Scientist: How does a small helical binder cover a greasy patch while also satisfying the charged side chains around its rim? That is the problem posed by this site on a putative metal-dependent hydrolase from bacteria.

The target sequence is: MRELLKKEVAGLSDDQLDTSYRPEGWSIRQIVHHCADSHMNSFIRFKLALTEDSPTIKPYYEERWAELPDSNLKSLEPSLNILGGLHERWVVLLKSMDDDDLTKVFVHPEHGRRIPLLENLGIYAFHGRHHLAHITELKKRKGW

The starting 80-residue minibinder is: SELSEILDILIRLLVGTEDNEPSDEELVDAFIFFVARASGKPEDEVAEKVAALGDDDFEELAERFLSFTDEDWQDFLNSI

Predicted starting complex, target first:
Amino acid sequence: MRELLKKEVAGLSDDQLDTSYRPEGWSIRQIVHHCADSHMNSFIRFKLALTEDSPTIKPYYEERWAELPDSNLKSLEPSLNILGGLHERWVVLLKSMDDDDLTKVFVHPEHGRRIPLLENLGIYAFHGRHHLAHITELKKRKGW
Amino acid sequence: SELSEILDILIRLLVGTEDNEPSDEELVDAFIFFVARASGKPEDEVAEKVAALGDDDFEELAERFLSFTDEDWQDFLNSI
Repeated sequence: MRELLKKEVAGLSDDQLDTSYRPEGWSIRQIVHHCADSHMNSFIRFKLALTEDSPTIKPYYEERWAELPDSNLKSLEPSLNILGGLHERWVVLLKSMDDDDLTKVFVHPEHGRRIPLLENLGIYAFHGRHHLAHITELKKRKGW
Repeated sequence: SELSEILDILIRLLVGTEDNEPSDEELVDAFIFFVARASGKPEDEVAEKVAALGDDDFEELAERFLSFTDEDWQDFLNSI
């Protein structure tokens, strides 16, 4: 994730980074910071589910987080560094889990949905690639 | 095991480097496994439905995963 994002944003100007991937969508800059925020939340939910019995997590308003000043930080390196460190630790955790651990759940308070850790991993593995695709498709359309 | 193979694919997808990218076949296999477990449907039944999709339809379907409730999963699986 860190390497792929870093490659795609390398050499882009501030104007390019501040271009929305679609009308009323996030800028490339916001997407990179959002990837750090969303993957951090998911990693915490993993640790909660492994250490508590079916804990209820606190959802977050990603749209409101994307408007905060740190989600518009000009330097992308802080969020790229977060992703790098977070994923290194997350891999250690994932490789230690057995089949029973992968079926442990956390509860999302909206509709009381029980989310197994295997499902949460799949969601965020594809989520990262979804956001990467937004960047690559914008660059292709703009000829960057 | 199948679970171990799928976990490896998902870890490589999550972390992602140019040298360790899952192949398109590995991505489809991980997706089929995930949908089958979430739905309770046999993998071969899910695989037939996924094989009927084009690449653009598969990417669109994967994007919708992030927002699916249990009811959305039920509706999708009933439609395939």

Colleague: The binder's first helix lays leucines and an isoleucine across the patch, its second adds phenylalanines, and acidic residues pair with the target's Lys7, Arg113 and Arg129. All structures and outcomes here come from comparing computed models, not from measurement.

Scientist: Each variant is built on the best design so far, the incumbent. What happens with E18D, in a loop, plus F31L in helix 2?

Colleague: Computed binding is essentially unchanged, so the starting design stays. The shorter Asp18 keeps the salt bridge to target Lys7, though it no longer lies against that side chain, and Leu31 meets target Phe126 as phenylalanine does.

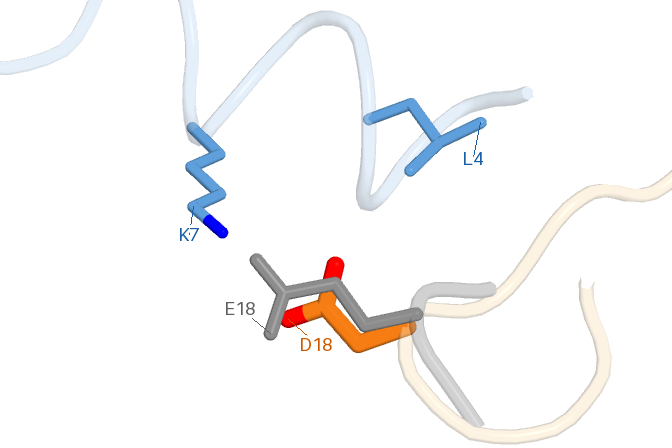
E18D is shown near target Leu4 and Lys7, with the old side chain gray, the new one orange and target residues blue. Only one of the repeated predictions is pictured each time, with dashes for its possible hydrogen bonds; the text goes by what most predictions agree on, which may be fewer bonds.

Scientist: What about A62F, in helix 4?

Colleague: It comes out level in the prediction and is not kept. Phenylalanine turns a glancing touch on target Phe126 into real contact, but binder Leu14 loses target Tyr124, which may cancel the gain.

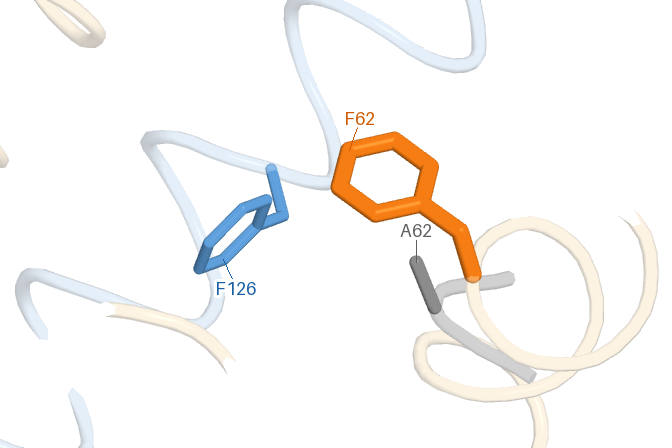
A62F is shown beside target Phe126.

Scientist: And L10Y, in helix 1?

Colleague: Computed binding goes up, making this the incumbent. Leucine rests on target Leu121 and Gly122, while tyrosine also reaches Leu118 and Ala125. Small glycine and alanine residues probably leave a shallow hollow on the target helix that a broad ring fills better.

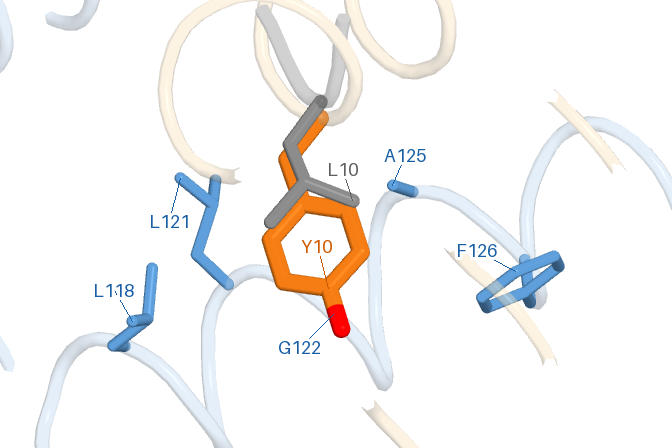
L10Y is shown with target Leu118, Leu121, Gly122, Ala125 and Phe126.

Scientist: How does W73F, in helix 5, fare?

Colleague: It is predicted to stabilize the complex and is carried forward. Tryptophan only grazes target Arg113, whereas phenylalanine settles against target His130. That histidine also gains contact with binder Phe68 and a hydrogen bond to the backbone of binder Phe65, suggesting that the smaller ring lets this region sit closer.

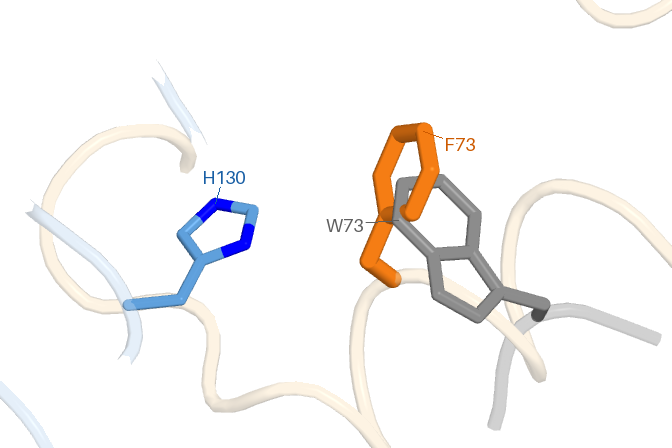
W73F is shown with target His130, the old binder laid onto the new pose.

Scientist: What does F68Y do, in the loop before that helix?

Colleague: It is expected to hurt, so Phe68 stays. Tyrosine gives up target His130 and finds no lasting partner, while binder Phe31 and Leu66 lose target Phe126 and Arg129, respectively. The added hydroxyl may not fit where the plain ring sits.

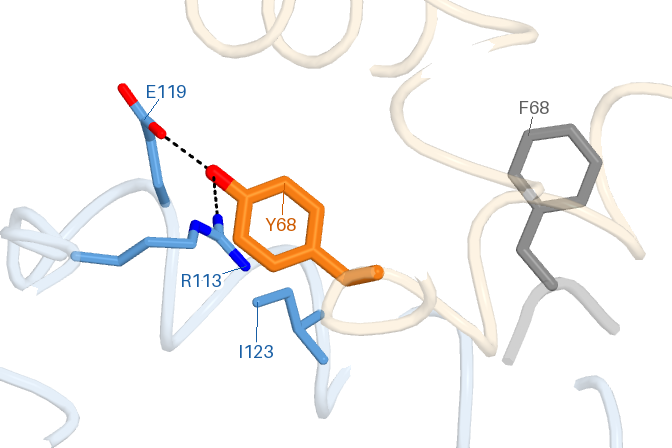
F68Y is shown with target Arg113, Glu119 and Ile123, the old binder laid onto the new pose.

Scientist: Back in helix 1, what about Y10Q?

Colleague: Computed binding goes down sharply. Tyrosine by now spans target Leu118, Leu121, Gly122, Ala125 and Phe126, and glutamine retains only Leu121. Binder Leu3 and Ile6 also let go of Leu118. A flexible polar amide seems a poor cover for this nonpolar surface.

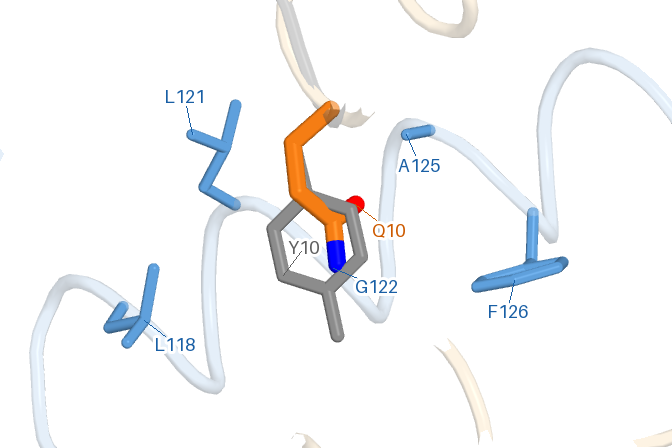
Y10Q is shown with target Leu118, Leu121, Gly122, Ala125 and Phe126.

Scientist: And L13F, a turn further along?

Colleague: That variant comes out far behind in the prediction. Phenylalanine keeps leucine's contact with target Phe126 and its backbone hydrogen bond to Arg129, and even adds packing against Ala125 and Arg129. Elsewhere, however, hydrogen bonds from binder Leu14 to target Met1 and from binder Phe65 to target His130 disappear. The bulkier ring may shift the binder out of position.

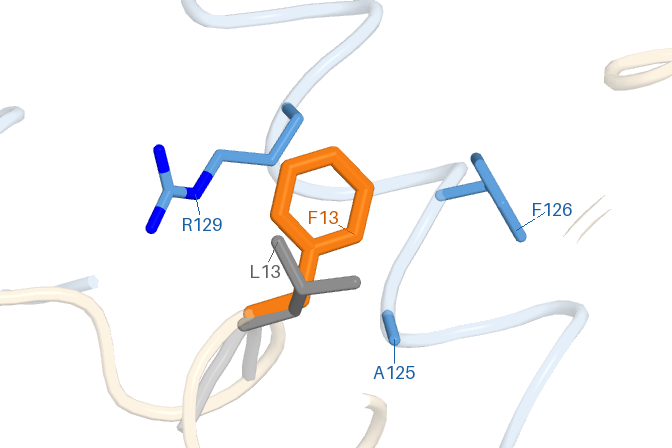
L13F is shown with target Ala125, Phe126 and Arg129.

Scientist: What follows from E71T, in helix 5?

Colleague: It is predicted to destabilize the complex. Glu71 forms a salt bridge with target Arg22, which short, neutral threonine cannot replace. Binder Phe65 and Phe68 also lose their hold on target His130, so the cost may extend beyond the charge pair.

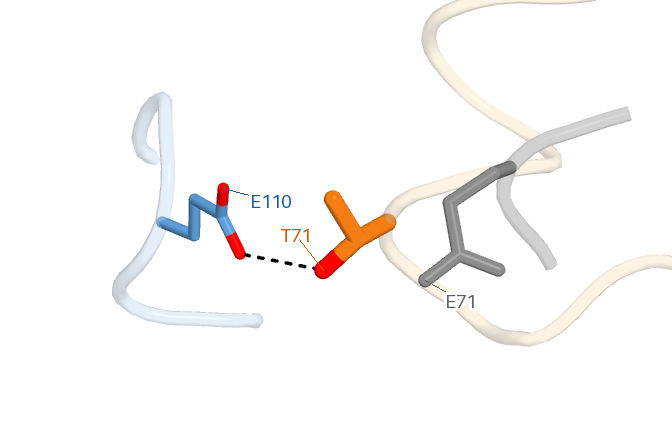
E71T is shown with target Glu110, the old binder laid onto the new pose.

Scientist: What about Y10F?

Colleague: Computed binding goes down, and Tyr10 stays. Phenylalanine covers the same target residues except Phe126. The hydroxyl's extra reach may therefore matter, although keeping the ring costs less than switching to glutamine.

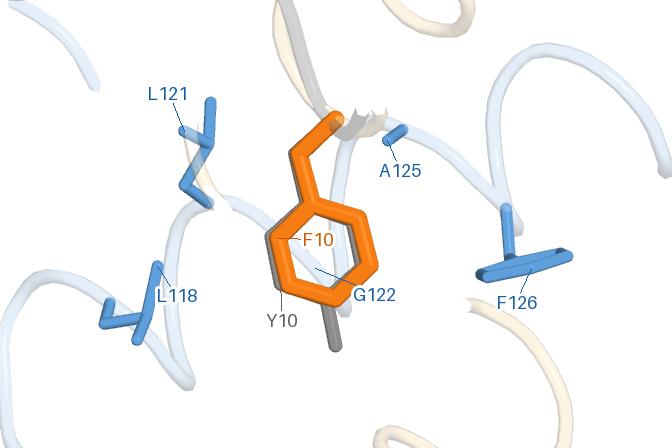
Y10F is shown with target Leu118, Leu121, Gly122, Ala125 and Phe126.

Scientist: And L27I, in helix 2?

Colleague: It is expected to help and joins the incumbent. Either side chain merely brushes target Phe126, so direct contacts do not explain the result. The effect may be indirect: binder Leu66 gains Phe126 and the Phe68 backbone hydrogen-bonds to target His130, although binder Thr69 and Phe73 lose target His134 and His130.

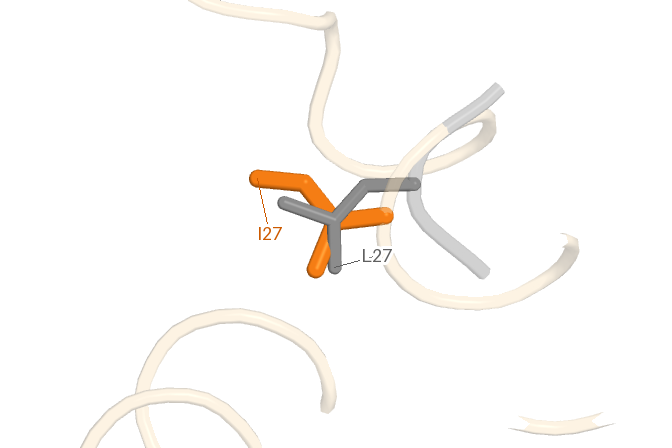
L27I is shown with no target residue close enough to be drawn.

Scientist: How about L7R in helix 1 together with A38R in helix 2?

Colleague: The pair comes out ahead in the prediction, and both are kept. Leu7 touches target Leu94, Leu102 and Leu118. Arg7 retains Leu102 and hydrogen-bonds to the backbone of target Leu94, Lys95 and Met97, at a helix end where exposed carbonyls generally welcome such a donor.

Ala38 has no steady partner, but Arg38 lies along target Glu119 and Ile123 and forms a salt bridge with the glutamate, despite the like charge of target Arg113 nearby. Neither mutation appears alone, so the credit cannot be divided.

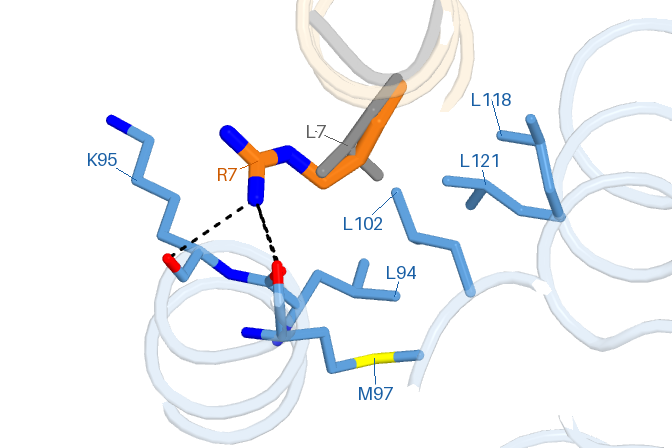
L7R is shown with target Leu94, Lys95, Met97, Leu102, Leu118 and Leu121.

Scientist: What happens with F34L, in helix 2, plus F68Y?

Colleague: The combination is predicted to be damaging. Leu34 keeps phenylalanine's contacts with target Gly122, Ile123 and Phe126 and adds Glu119. Tyr68 loses both the packing and the backbone hydrogen bond to target His130. That makes tyrosine the likelier cause, consistent with its earlier result alone.

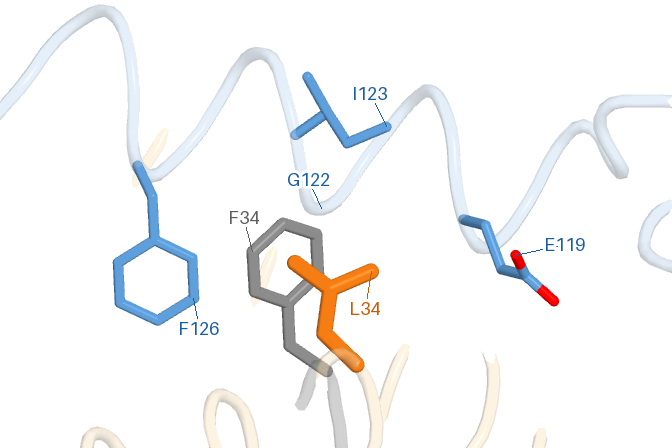
F34L is shown with target Glu119, Gly122, Ile123 and Phe126.

Scientist: And L14V, near the end of helix 1?

Colleague: It is predicted to be tolerated, with no clear gain, so Leu14 stays. Valine preserves the backbone hydrogen bond to target Met1 and the contacts with Trp90, Tyr124 and Ala125, and adds His87. Either aliphatic side chain appears to suit this spot.

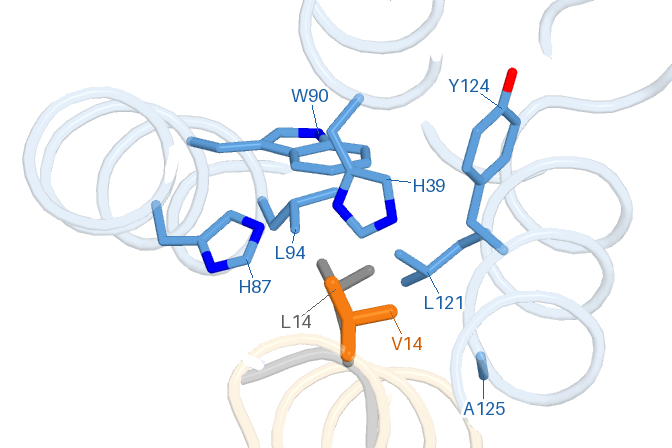
L14V is shown with target His39, His87, Trp90, Leu94, Leu121, Tyr124 and Ala125.

Scientist: What about F34E with F68I?

Colleague: This variant falls behind in the prediction. Glu34 only skims target Gly122, Ile123 and Phe126, a nonpolar surface probably ill suited to a carboxylate. Ile68 still touches target His130 but lacks the backbone hydrogen bond. Either mutation could be responsible.

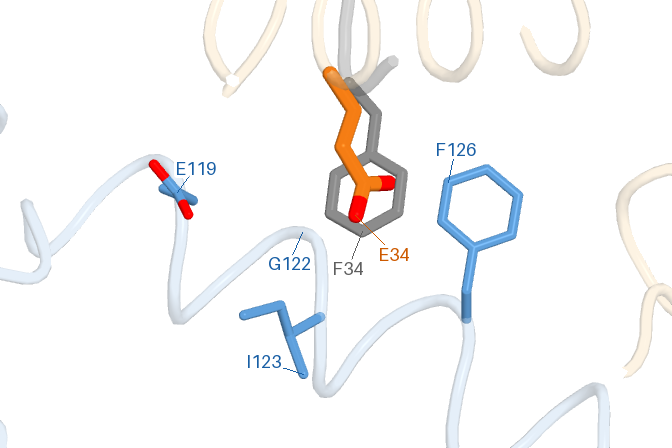
F34E is shown with target Glu119, Gly122, Ile123 and Phe126.

Scientist: And F68Y by itself, on the present incumbent?

Colleague: It is predicted to destabilize the complex severely. Tyrosine leaves target His130 for Ile123, and the backbones of binder residues 65 and 68 both lose their hydrogen bonds to that histidine. Binder Leu66 also loses target Arg129. In every Tyr68 variant the ring parts from His130, which suggests a shared cause.

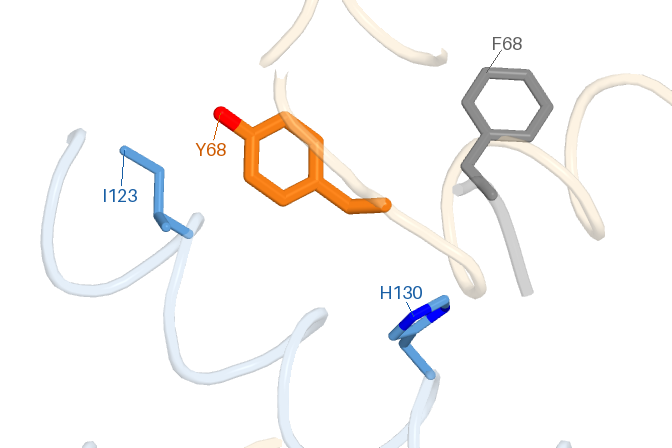
F68Y is shown with target Ile123 and His130.

Scientist: How does F34L fare alongside L66K, in helix 4?

Colleague: Computed binding holds about steady, and the incumbent stays. Leu34 again keeps the old contacts and adds target Glu119. Lys66 loses target Phe126 and puts a positive charge against Arg129, but gains a backbone hydrogen bond with His130. Binder Arg38 loses its salt bridge, and the gains and losses may roughly balance.

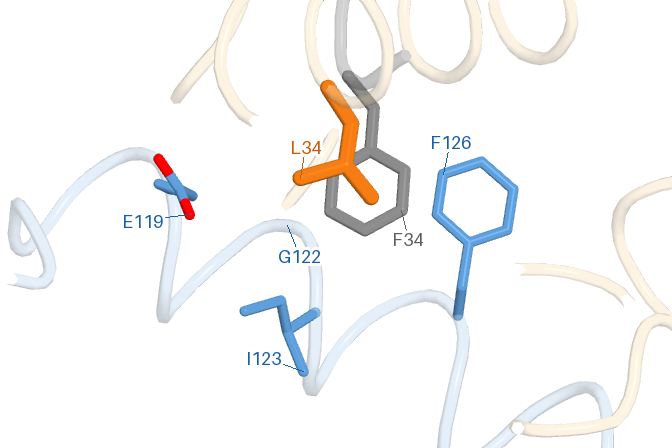
F34L is shown with target Glu119, Gly122, Ile123 and Phe126.

Scientist: Which design is best overall?

Colleague: The one carrying L7R, L10Y, L27I, A38R and W73F. It comes out far ahead of the start in the prediction, with a confidently modelled interface.

Its sequence is: SELSEIRDIYIRLLVGTEDNEPSDEEIVDAFIFFVARRSGKPEDEVAEKVAALGDDDFEELAERFLSFTDEDFQDFLNSI

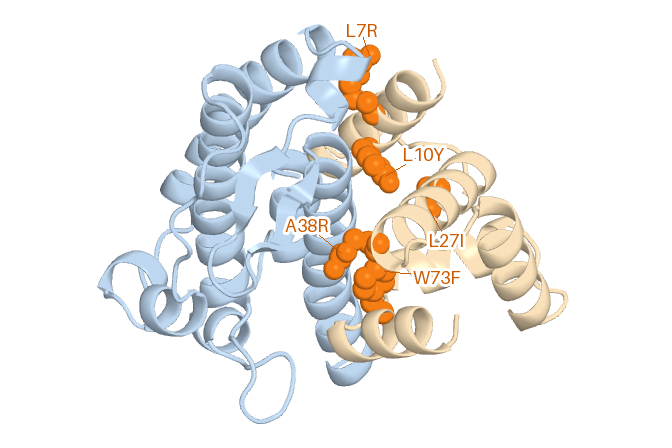
The final complex is shown with the target pale blue, the binder pale orange and side chains that differ from the start as orange spheres.

Scientist: So what does this target want from a binder?

Colleague: The predictions favor a nonpolar core over the target stretch from Leu118 to Phe126, with tyrosine at binder position 10, leucine at 13, leucine or valine at 14, and a hydrophobic side chain at 34. They also favor Phe68 against target His130, with backbone hydrogen bonds from binder positions 65 and 68, while Phe73 and Ile27 probably contribute indirectly. At the rim, they favor arginines at 7 and 38 as a pair, and acids at 18 and 21 meet target Lys7 and Arg129.

They argue most strongly against glutamine at 10, phenylalanine at 13 and tyrosine at 68. They also disfavor removing the Tyr10 hydroxyl, replacing Glu71 with threonine, and combining Glu34 with Ile68.